# Shaping a nanobody against an integrase arm-type domain

The target is an Acinetobacter protein containing an integrase arm-type DNA-binding domain, and the sequence used may be only part of the full protein. The site is mostly helical, mixing exposed aromatic and aliphatic side chains with numerous glutamates.

Target sequence: MAKLIVNLTDTKLRAEISAQKKAPDKVKKLSDGNGLYLYIDKKCGTYWRFDYVRPISKKRATLSIGVYPEITLAMARKYRDEYREMLADNRDPSVEKKLEEDQAKNALANTFEQVAREFMKTESVMPSTAQ

Starting nanobody: QVQLQESGGGLVQAGGSLRLSCAASGRSILGFIVGWFRQAPGKEREFVAAVQGLTGITYYADSVKGRFTISRDNAKNTVFLQMNSLKPEDTAVYYCAGLRYTGSGSSRTSETYWGKGTQVTVSS

Co-folded model of the target and the binder:
């Protein structure tokens, strides 16, 4: 489904952040379309966020991407695109992230073996362009 | 589909260091676990290290822990392997590999992609 895209630019981001500093009486959300926006709080903190609908529960959810300008507009768009690809694959980005974090906390050795086994299991004989 | 290209291999004396790069094209590495494997002549390919693109969580084989460091730069779509305190037994062709899961629940599958490899030779 095609969606009208509000195209952000670095110039617009800087202008809106400057305007927020002059009148910080409410928060701002600057949309880049398809769920990605920059959130500017009353203290002028700037955060990339991604709004989406969870594939199973159908509830709305918000995923934090990172702080502008450490995460650039170009990088924020890459995160959005990856998250939307997950959603098209019926995977919930928040659930996927939590699963990886929990595995790392609970069993590093088991996580290492699982990752190595997956590389060896699926295509250990996949044609290599290097040979 | 993603293409992986290794660079940074070469000849180094024992105790030395090398830094390997794996440049990805075609797709962002954000959705991949990107890792390094190595294969010495007459031996099976073995796991070295991996990093998850979204989270930065890293994994290491016991034989390289403390000596090798994997990292990624998502903006450059590149994964690095810093290899310090190299030993003759580290001599191998080093391959970059990418792993991506698709599907969910019982339909979850994986796809794996390999680079061409880069030779690392550690002389005594």
């Amino acid at each position: 489904m095609a969606k009208l895209i509000v195209n952000l630019t670095d110039t617009k981001l800087r202008a809106e952040i400057s305007a927020q500093k002059k009148a910080p009486d409410k928060v701002k959300k600057l949309s880049d379309g398809n769920g990605l926006y920059l959130y500017i709080d009353k203290k002028c903190g700037t955060y990339w966020r991604f709004d989406y609908v969870r594939p199973i529960s159908k509830k709305r959810a918000t995923l934090s991407i990172g702080v502008y300008p450490e995460i650039t507009l170009a990088m924020a768009r890459k995160y959005r695109d990856e998250y939307r690809e997950m959603l098209a694959d019926n995977r919930d980005p928040s659930v996927e992230k939590k699963l990886e974090e929990d595995q790392a906390k609970n069993a590093l050795a088991n996580t290492f073996e699982q990752v190595a086994r997956e590389f060896m299991k699926t295509e250990s004989v996949m044609p290599s362009t290097a040979q | 589909q993603v293409q992986l290209q290794e660079s940074g291999g070469g000849l180094v004396q024992a105790g030395g260091s090398l830094r390997l790069s794996c440049a990805a094209s075609g797709r962002s590495i954000l959705g991949f676990i990107v890792g390094w494997f190595r294969q010495a002549p007459g031996k099976e390919r073995e796991f070295v290290a991996a990093v998850q693109g979204l989270t930065g969580i890293t994994y290491y084989a016991d034989s390289v822990k403390g000596r090798f460091t994997i990292s990624r730069d998502n903006a450059k779509n590149t994964v690095f392997l810093q290899m310090n305190s190299l030993k003759p037994e580290d001599t191998a062709v080093y391959y970059c590999a990418g792993l991506r899961y698709t599907g969910s629940g019982s339909s979850r599958t994986s796809e794996t992609y390999w680079g061409k490899g880069t030779q690392v030779t550690v002389s005594s």

Both chains are numbered sequentially, without an antibody numbering scheme, and every swap is in the binder. The structures, and whether each change helps or harms binding, come from computation and have not been checked by experiment.

## CDR2, CDR3 and the acidic patch

The first mutant is L54R/E111G. In CDR2, L54 rests against target Y79, Y83 and M86, while E111 in CDR3 has no lasting contact with the target. The mutant is a far poorer predicted binder than the starting design, and its placement on the target is uncertain. Putting a charge against a nonpolar surface is a plausible cause, although glycine could also loosen CDR3.

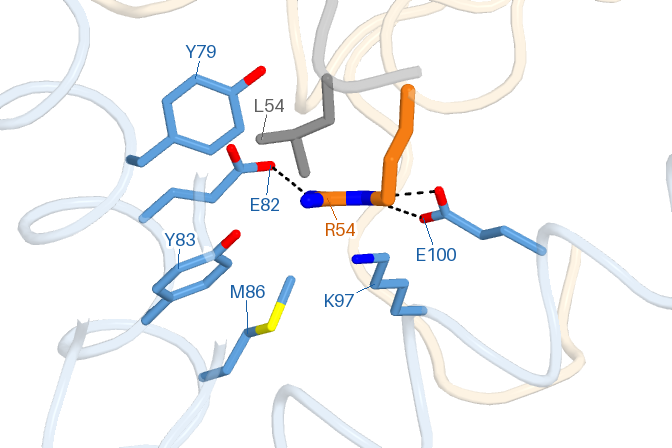
L54R near target Y79, Y83 and M86, with the old side chain gray, the new one orange and target residues blue. Each close-up shows one of several predicted models, with close polar atoms joined by dashes; the description keeps to bonds found in a majority of the models.

I57N/R100N alters both loops. Binder I57 lies against target A104, and binder R100 forms salt bridges with target E82 and E85, close to the like charge of target R91. The result is a much poorer predicted binder, with no dependable binding geometry. Asparagine offers neither isoleucine's nonpolar surface nor arginine's charge, so either loss could be responsible.

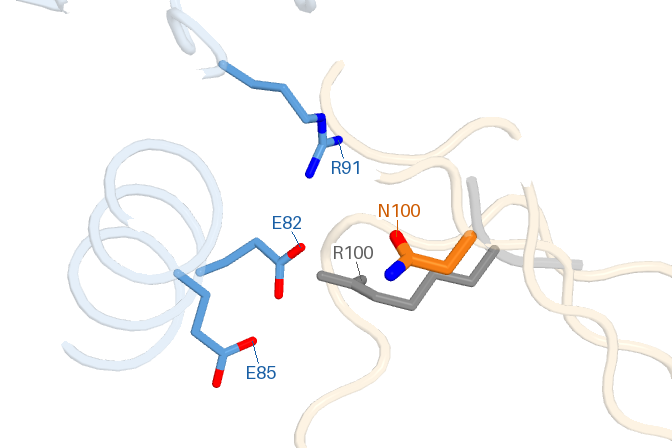
R100N beside target E82, E85 and R91.

Y59W enlarges a CDR2 aromatic residue that leans on target T111 and V115. This mutant is a poorer predicted binder than the start, and its contacts cannot be assigned reliably. The larger indole may fit the space badly, or the tyrosine hydroxyl may be missed.

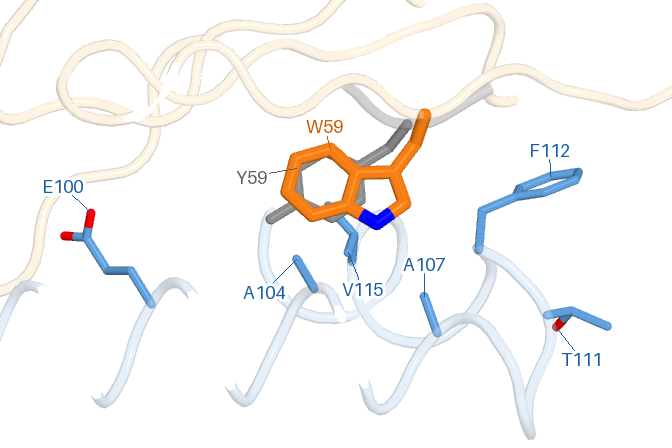
Y59W among target A104, A107, T111 and V115.

In L54K/T112R, lysine replaces the leucine lying on target Y79, Y83 and M86, and arginine replaces a CDR3 threonine that grazes target E118, F119 and T122. Together they make a far poorer predicted binder, without a well-defined orientation. Adding positive charge near an acidic surface is apparently not enough, perhaps because these long side chains also meet nonpolar groups.

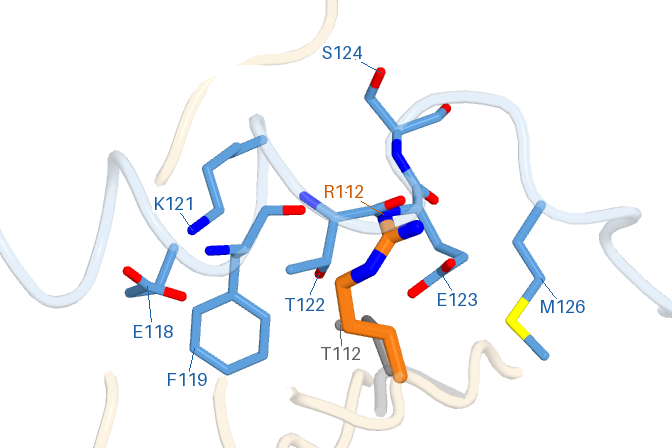
T112R, laid onto the earlier design's pose, near target E118, F119 and T122.

G103P changes a CDR3 glycine whose backbone hydrogen-bonds to D89 in a target loop. This single swap gives a much poorer predicted binder, and no trustworthy complex emerges. Proline lacks an amide hydrogen and restricts the backbone, so it probably disrupts either the bond or the loop shape that presents it.

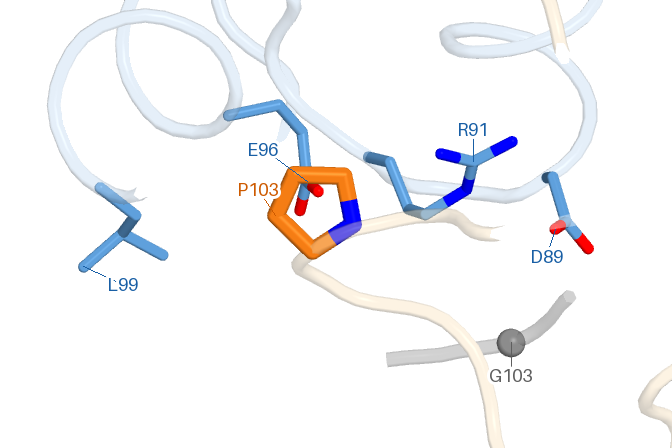
G103P, superimposed on the earlier pose, with target D89, R91 and E96.

R100L/G103H replaces that same glycine, the partner of target D89, along with the arginine that pairs with target E82 and E85. It is a far poorer predicted binder, so the starting design remains the running best. Where the mutant would sit is unclear. Leucine cannot form salt bridges, and histidine may crowd a turn suited to glycine, but the two effects cannot be separated.

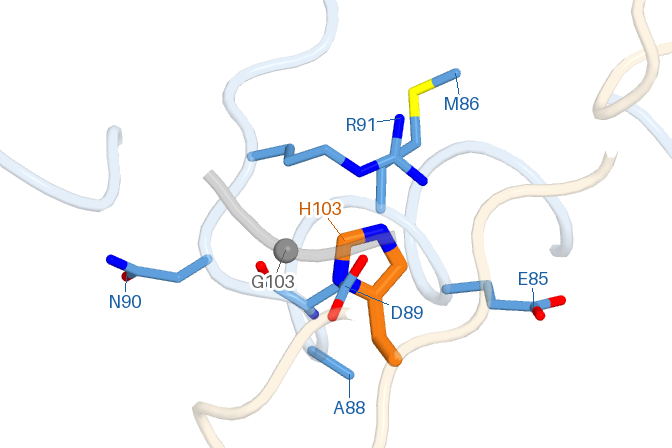
G103H, placed on the earlier pose, near target E85, D89 and R91.

## CDR1 and the flanks of CDR3

L30I exchanges one isomer for another in CDR1, where leucine nestles against target K78, Y79 and E82. The mutant is a better predicted binder and becomes the running best, so I30 is carried forward.

Isoleucine touches the same target residues, but contacts shift elsewhere. Binder N74 gains a hydrogen bond to target Y79, and binder T112 gains a backbone hydrogen bond with target T122. Meanwhile, binder L54 leaves target Y83, and binder Y59 leaves target T111. Branching closer to the backbone may seat CDR1 differently and let the whole nanobody settle more favorably.

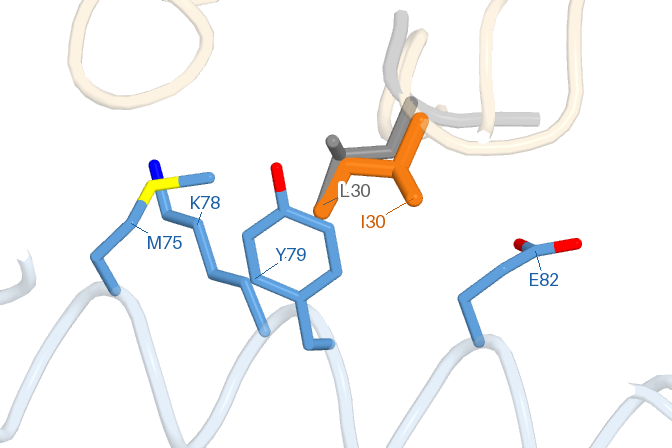
L30I against target M75, K78, Y79 and E82.

G31N/G98I adds side chains at two glycines. G31 in CDR1 just brushes target E82, and G98 in CDR3 is at the edge of target F119. Compared with the running best, this is a far poorer predicted binder, with no reliable placement. Their contacts explain little, but one or both glycines may allow a tight fit or a backbone shape that larger residues resist.

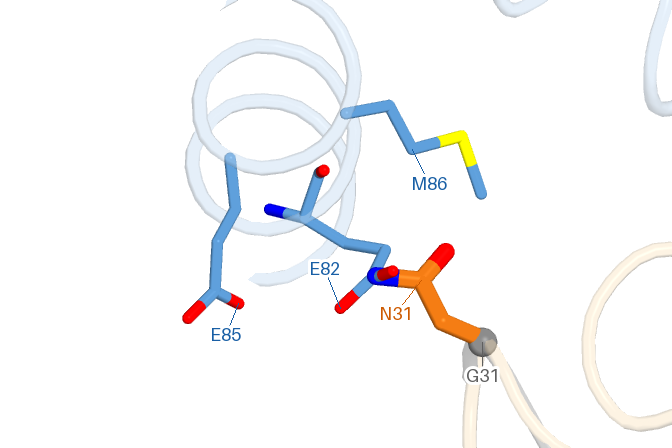
G31N, overlaid on the earlier pose, near target E82, E85 and M86.

S110Q lengthens a CDR3 serine that only skims target E118, K121 and T122. A much poorer predicted binder results. Glutamine still makes only glancing contact with target E118 and T122. Elsewhere, binder Y59 loses a hydrogen bond to the backbone of target A104, binder Y101 comes away from target E118, and binder T112 loses its backbone bond with target T122. The longer side chain may displace the loop, with effects reaching across the interface.

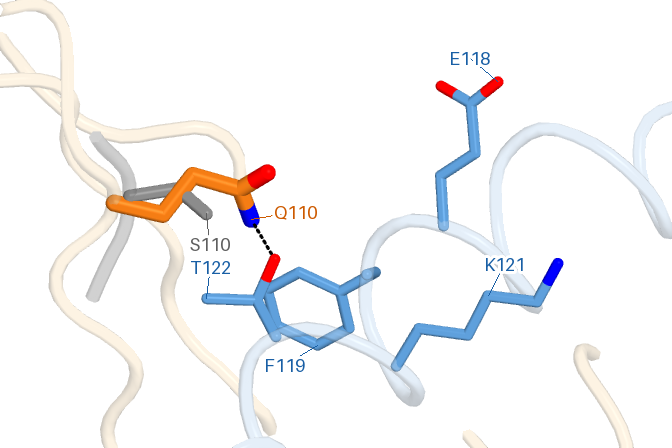
S110Q near target E118, K121 and T122.

R100F replaces the CDR3 arginine, which in the running best pairs with target E82 and lies near target R91. The mutant is a poorer predicted binder. Phenylalanine finds no steady partner, binder Y59 loses target A104 and A107, and binder Y101 loses target E118. Binder R27 also comes close to the like charge of target R91. The salt bridge at position 100 seems to be worth more than the repulsion that accompanies it.

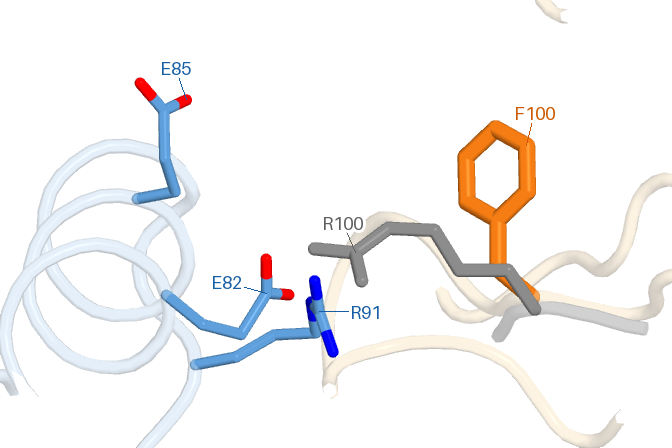
R100F beside target E82, E85 and R91.

## Around target E100, F119 and Y79

I33G/Q52S trims two side chains. I33 in CDR1 rests on target F119, while Q52 in CDR2 lies against target E100 and hydrogen-bonds to target Q103. The pair yields a better predicted binder, and both swaps join I30 in the running best.

Binder S52 stays against target E100 and now hydrogen-bonds to it. Binder G33 has no persistent contact, and binder Y101 gives up target E118. A short hydroxyl side chain may suit the glutamate better, or removing bulk may let the loops settle. Neither swap is tested alone, so the gain belongs to the pair.

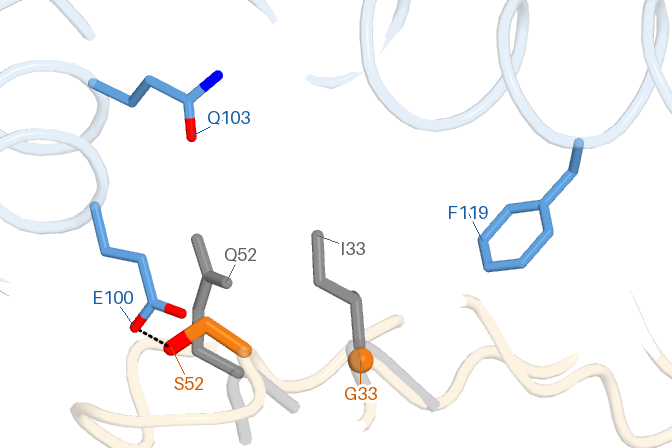
Q52S and I33G with target E100, Q103 and F119.

I30R/T112N changes the isoleucine against target K78, Y79 and E82, and the threonine that now contacts target F119 and hydrogen-bonds to target T122. This mutant is a far poorer predicted binder, and its binding mode is unresolved. Arginine could be repelled by target K78 despite the nearby glutamate, while asparagine may not reproduce threonine's compact combination of methyl and hydroxyl groups.

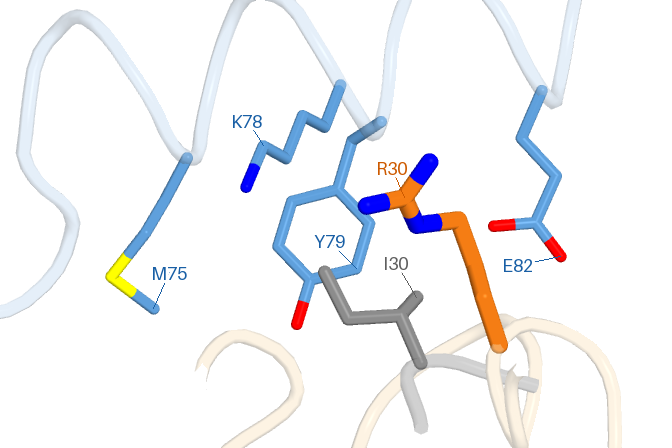
I30R among target M75, K78, Y79 and E82.

L99V shortens a CDR3 leucine lying on target F119. As a predicted binder it is about equal to the running best, which keeps L99. Valine still reaches the same ring, and binder R45 in the framework picks up contact with target M120. Either aliphatic side chain appears adequate here.

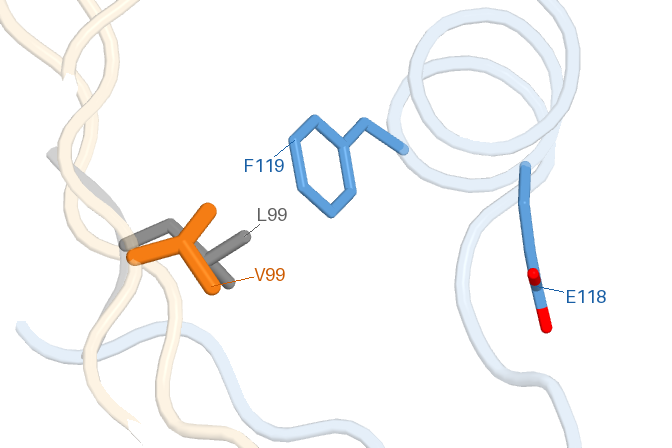
L99V next to target E118 and F119.

I30L restores the original leucine where isoleucine meets target K78, Y79 and E82, now with binder G33 and S52 present. The reversion is a poorer predicted binder, so I30 stays. Leucine keeps those partners and even adds target M75, so the contacts alone do not explain the loss. Comparisons in both directions favor isoleucine, suggesting that shape matters more here than reach.

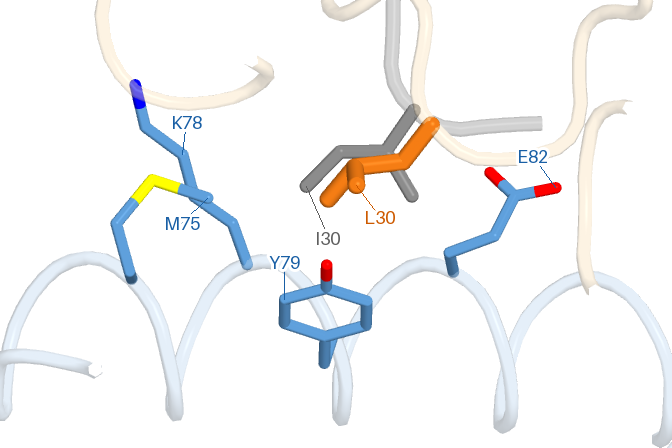
I30L against target M75, K78, Y79 and E82.

## The target helix from E96 to E101

I30R/T55H combines arginine at the position facing target K78, Y79 and E82 with a change in CDR2. There, T55 fits against target K97 and E100, making both backbone and side-chain hydrogen bonds with the glutamate. The combination is a much poorer predicted binder that cannot be placed with confidence. Histidine may disturb those bonds, but I30R also appears in an earlier unfavorable pair and could account for the drop by itself.

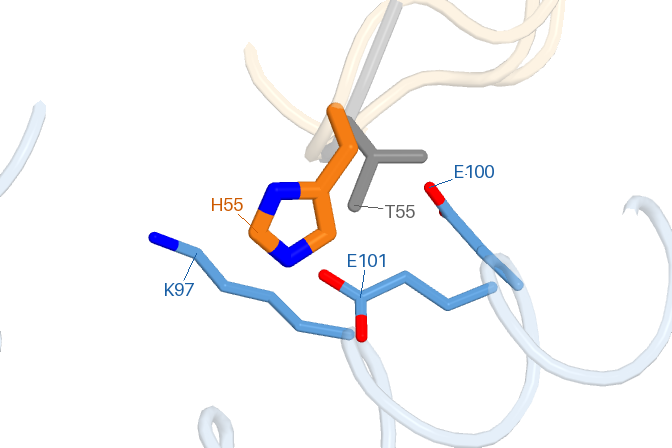
T55H, laid onto the earlier pose, near target K97, E100 and E101.

G31S/R108D alters the CDR1 glycine that grazes target E82 and reverses the charge of a CDR3 arginine paired with target E96. The outcome is a far poorer predicted binder, lacking a dependable model of the complex. Aspartate would likely turn attraction into repulsion, although the loss of glycine may contribute too.

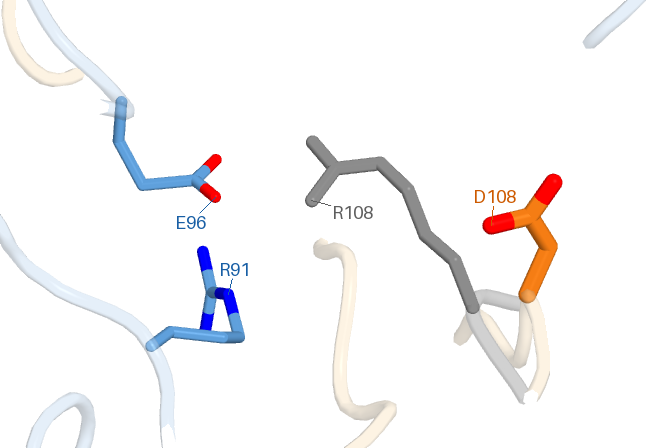
R108D, superimposed on the earlier pose, with target R91 and E96.

I30H/L54H puts histidine at two aliphatic positions. Binder I30 faces target K78, Y79 and E82. Binder L54 now lies among target M86, E96, K97 and E100, with a backbone hydrogen bond to the last. The mutant is a much poorer predicted binder, and its contacts are uncertain. A flat, polar ring probably substitutes badly for a branched hydrocarbon at one or both sites.

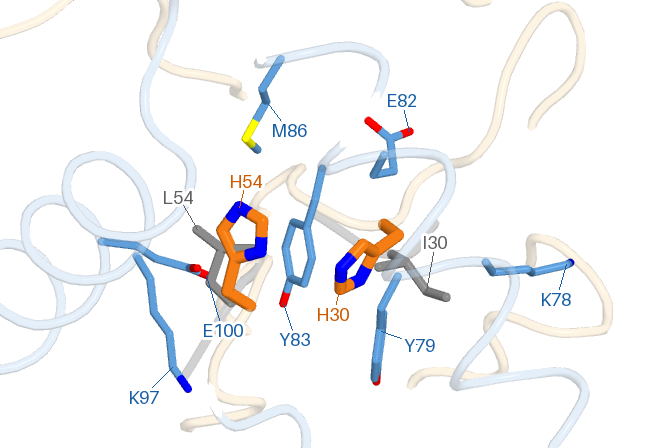
L54H and I30H among target K78, Y79, E82, M86, K97 and E100.

## The interface as a whole

The best design overall is L30I/I33G/Q52S. It is a far better predicted binder than the start, though confidence in its modelled interface is only moderate.

Final sequence: QVQLQESGGGLVQAGGSLRLSCAASGRSIIGFGVGWFRQAPGKEREFVAAVSGLTGITYYADSVKGRFTISRDNAKNTVFLQMNSLKPEDTAVYYCAGLRYTGSGSSRTSETYWGKGTQVTVSS

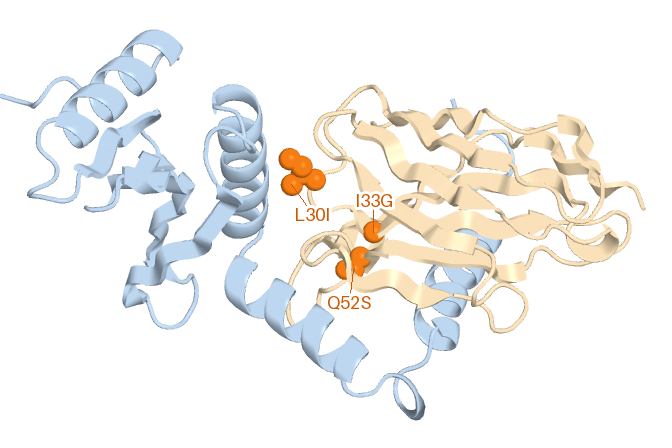
The final complex, with the target pale blue, the binder pale orange and side chains that differ from the start as orange spheres.

The predictions favor branched nonpolar side chains along the target's helices. The clearest case is isoleucine at binder position 30, against target K78, Y79 and E82. Binder L54 covers target M86 and neighboring side chains, and binder I57 meets target E101 and A104. Binder F37, A97, L99 and T112 gather around target F119, with valine serving about as well at 99.

The target's acidic residues are met by arginines and small polar groups. Binder R27 and R100 pair with target E82 and E85, and binder R108 with target E96. Binder S52, favored together with G33, joins T55 in hydrogen-bonding to target E100, while the backbone of binder G103 engages target D89.

Single swaps in the binder argue against proline at 103, glutamine at 110, tryptophan at 59 and phenylalanine at 100. Paired swaps warn, less specifically, against charged residues or histidine at 30 and 54, reversing the charge at 108, and adding side chains at 31 and 98. Overall, the predictions favor adjusting shape and trimming bulk while preserving the salt bridges and loop glycines.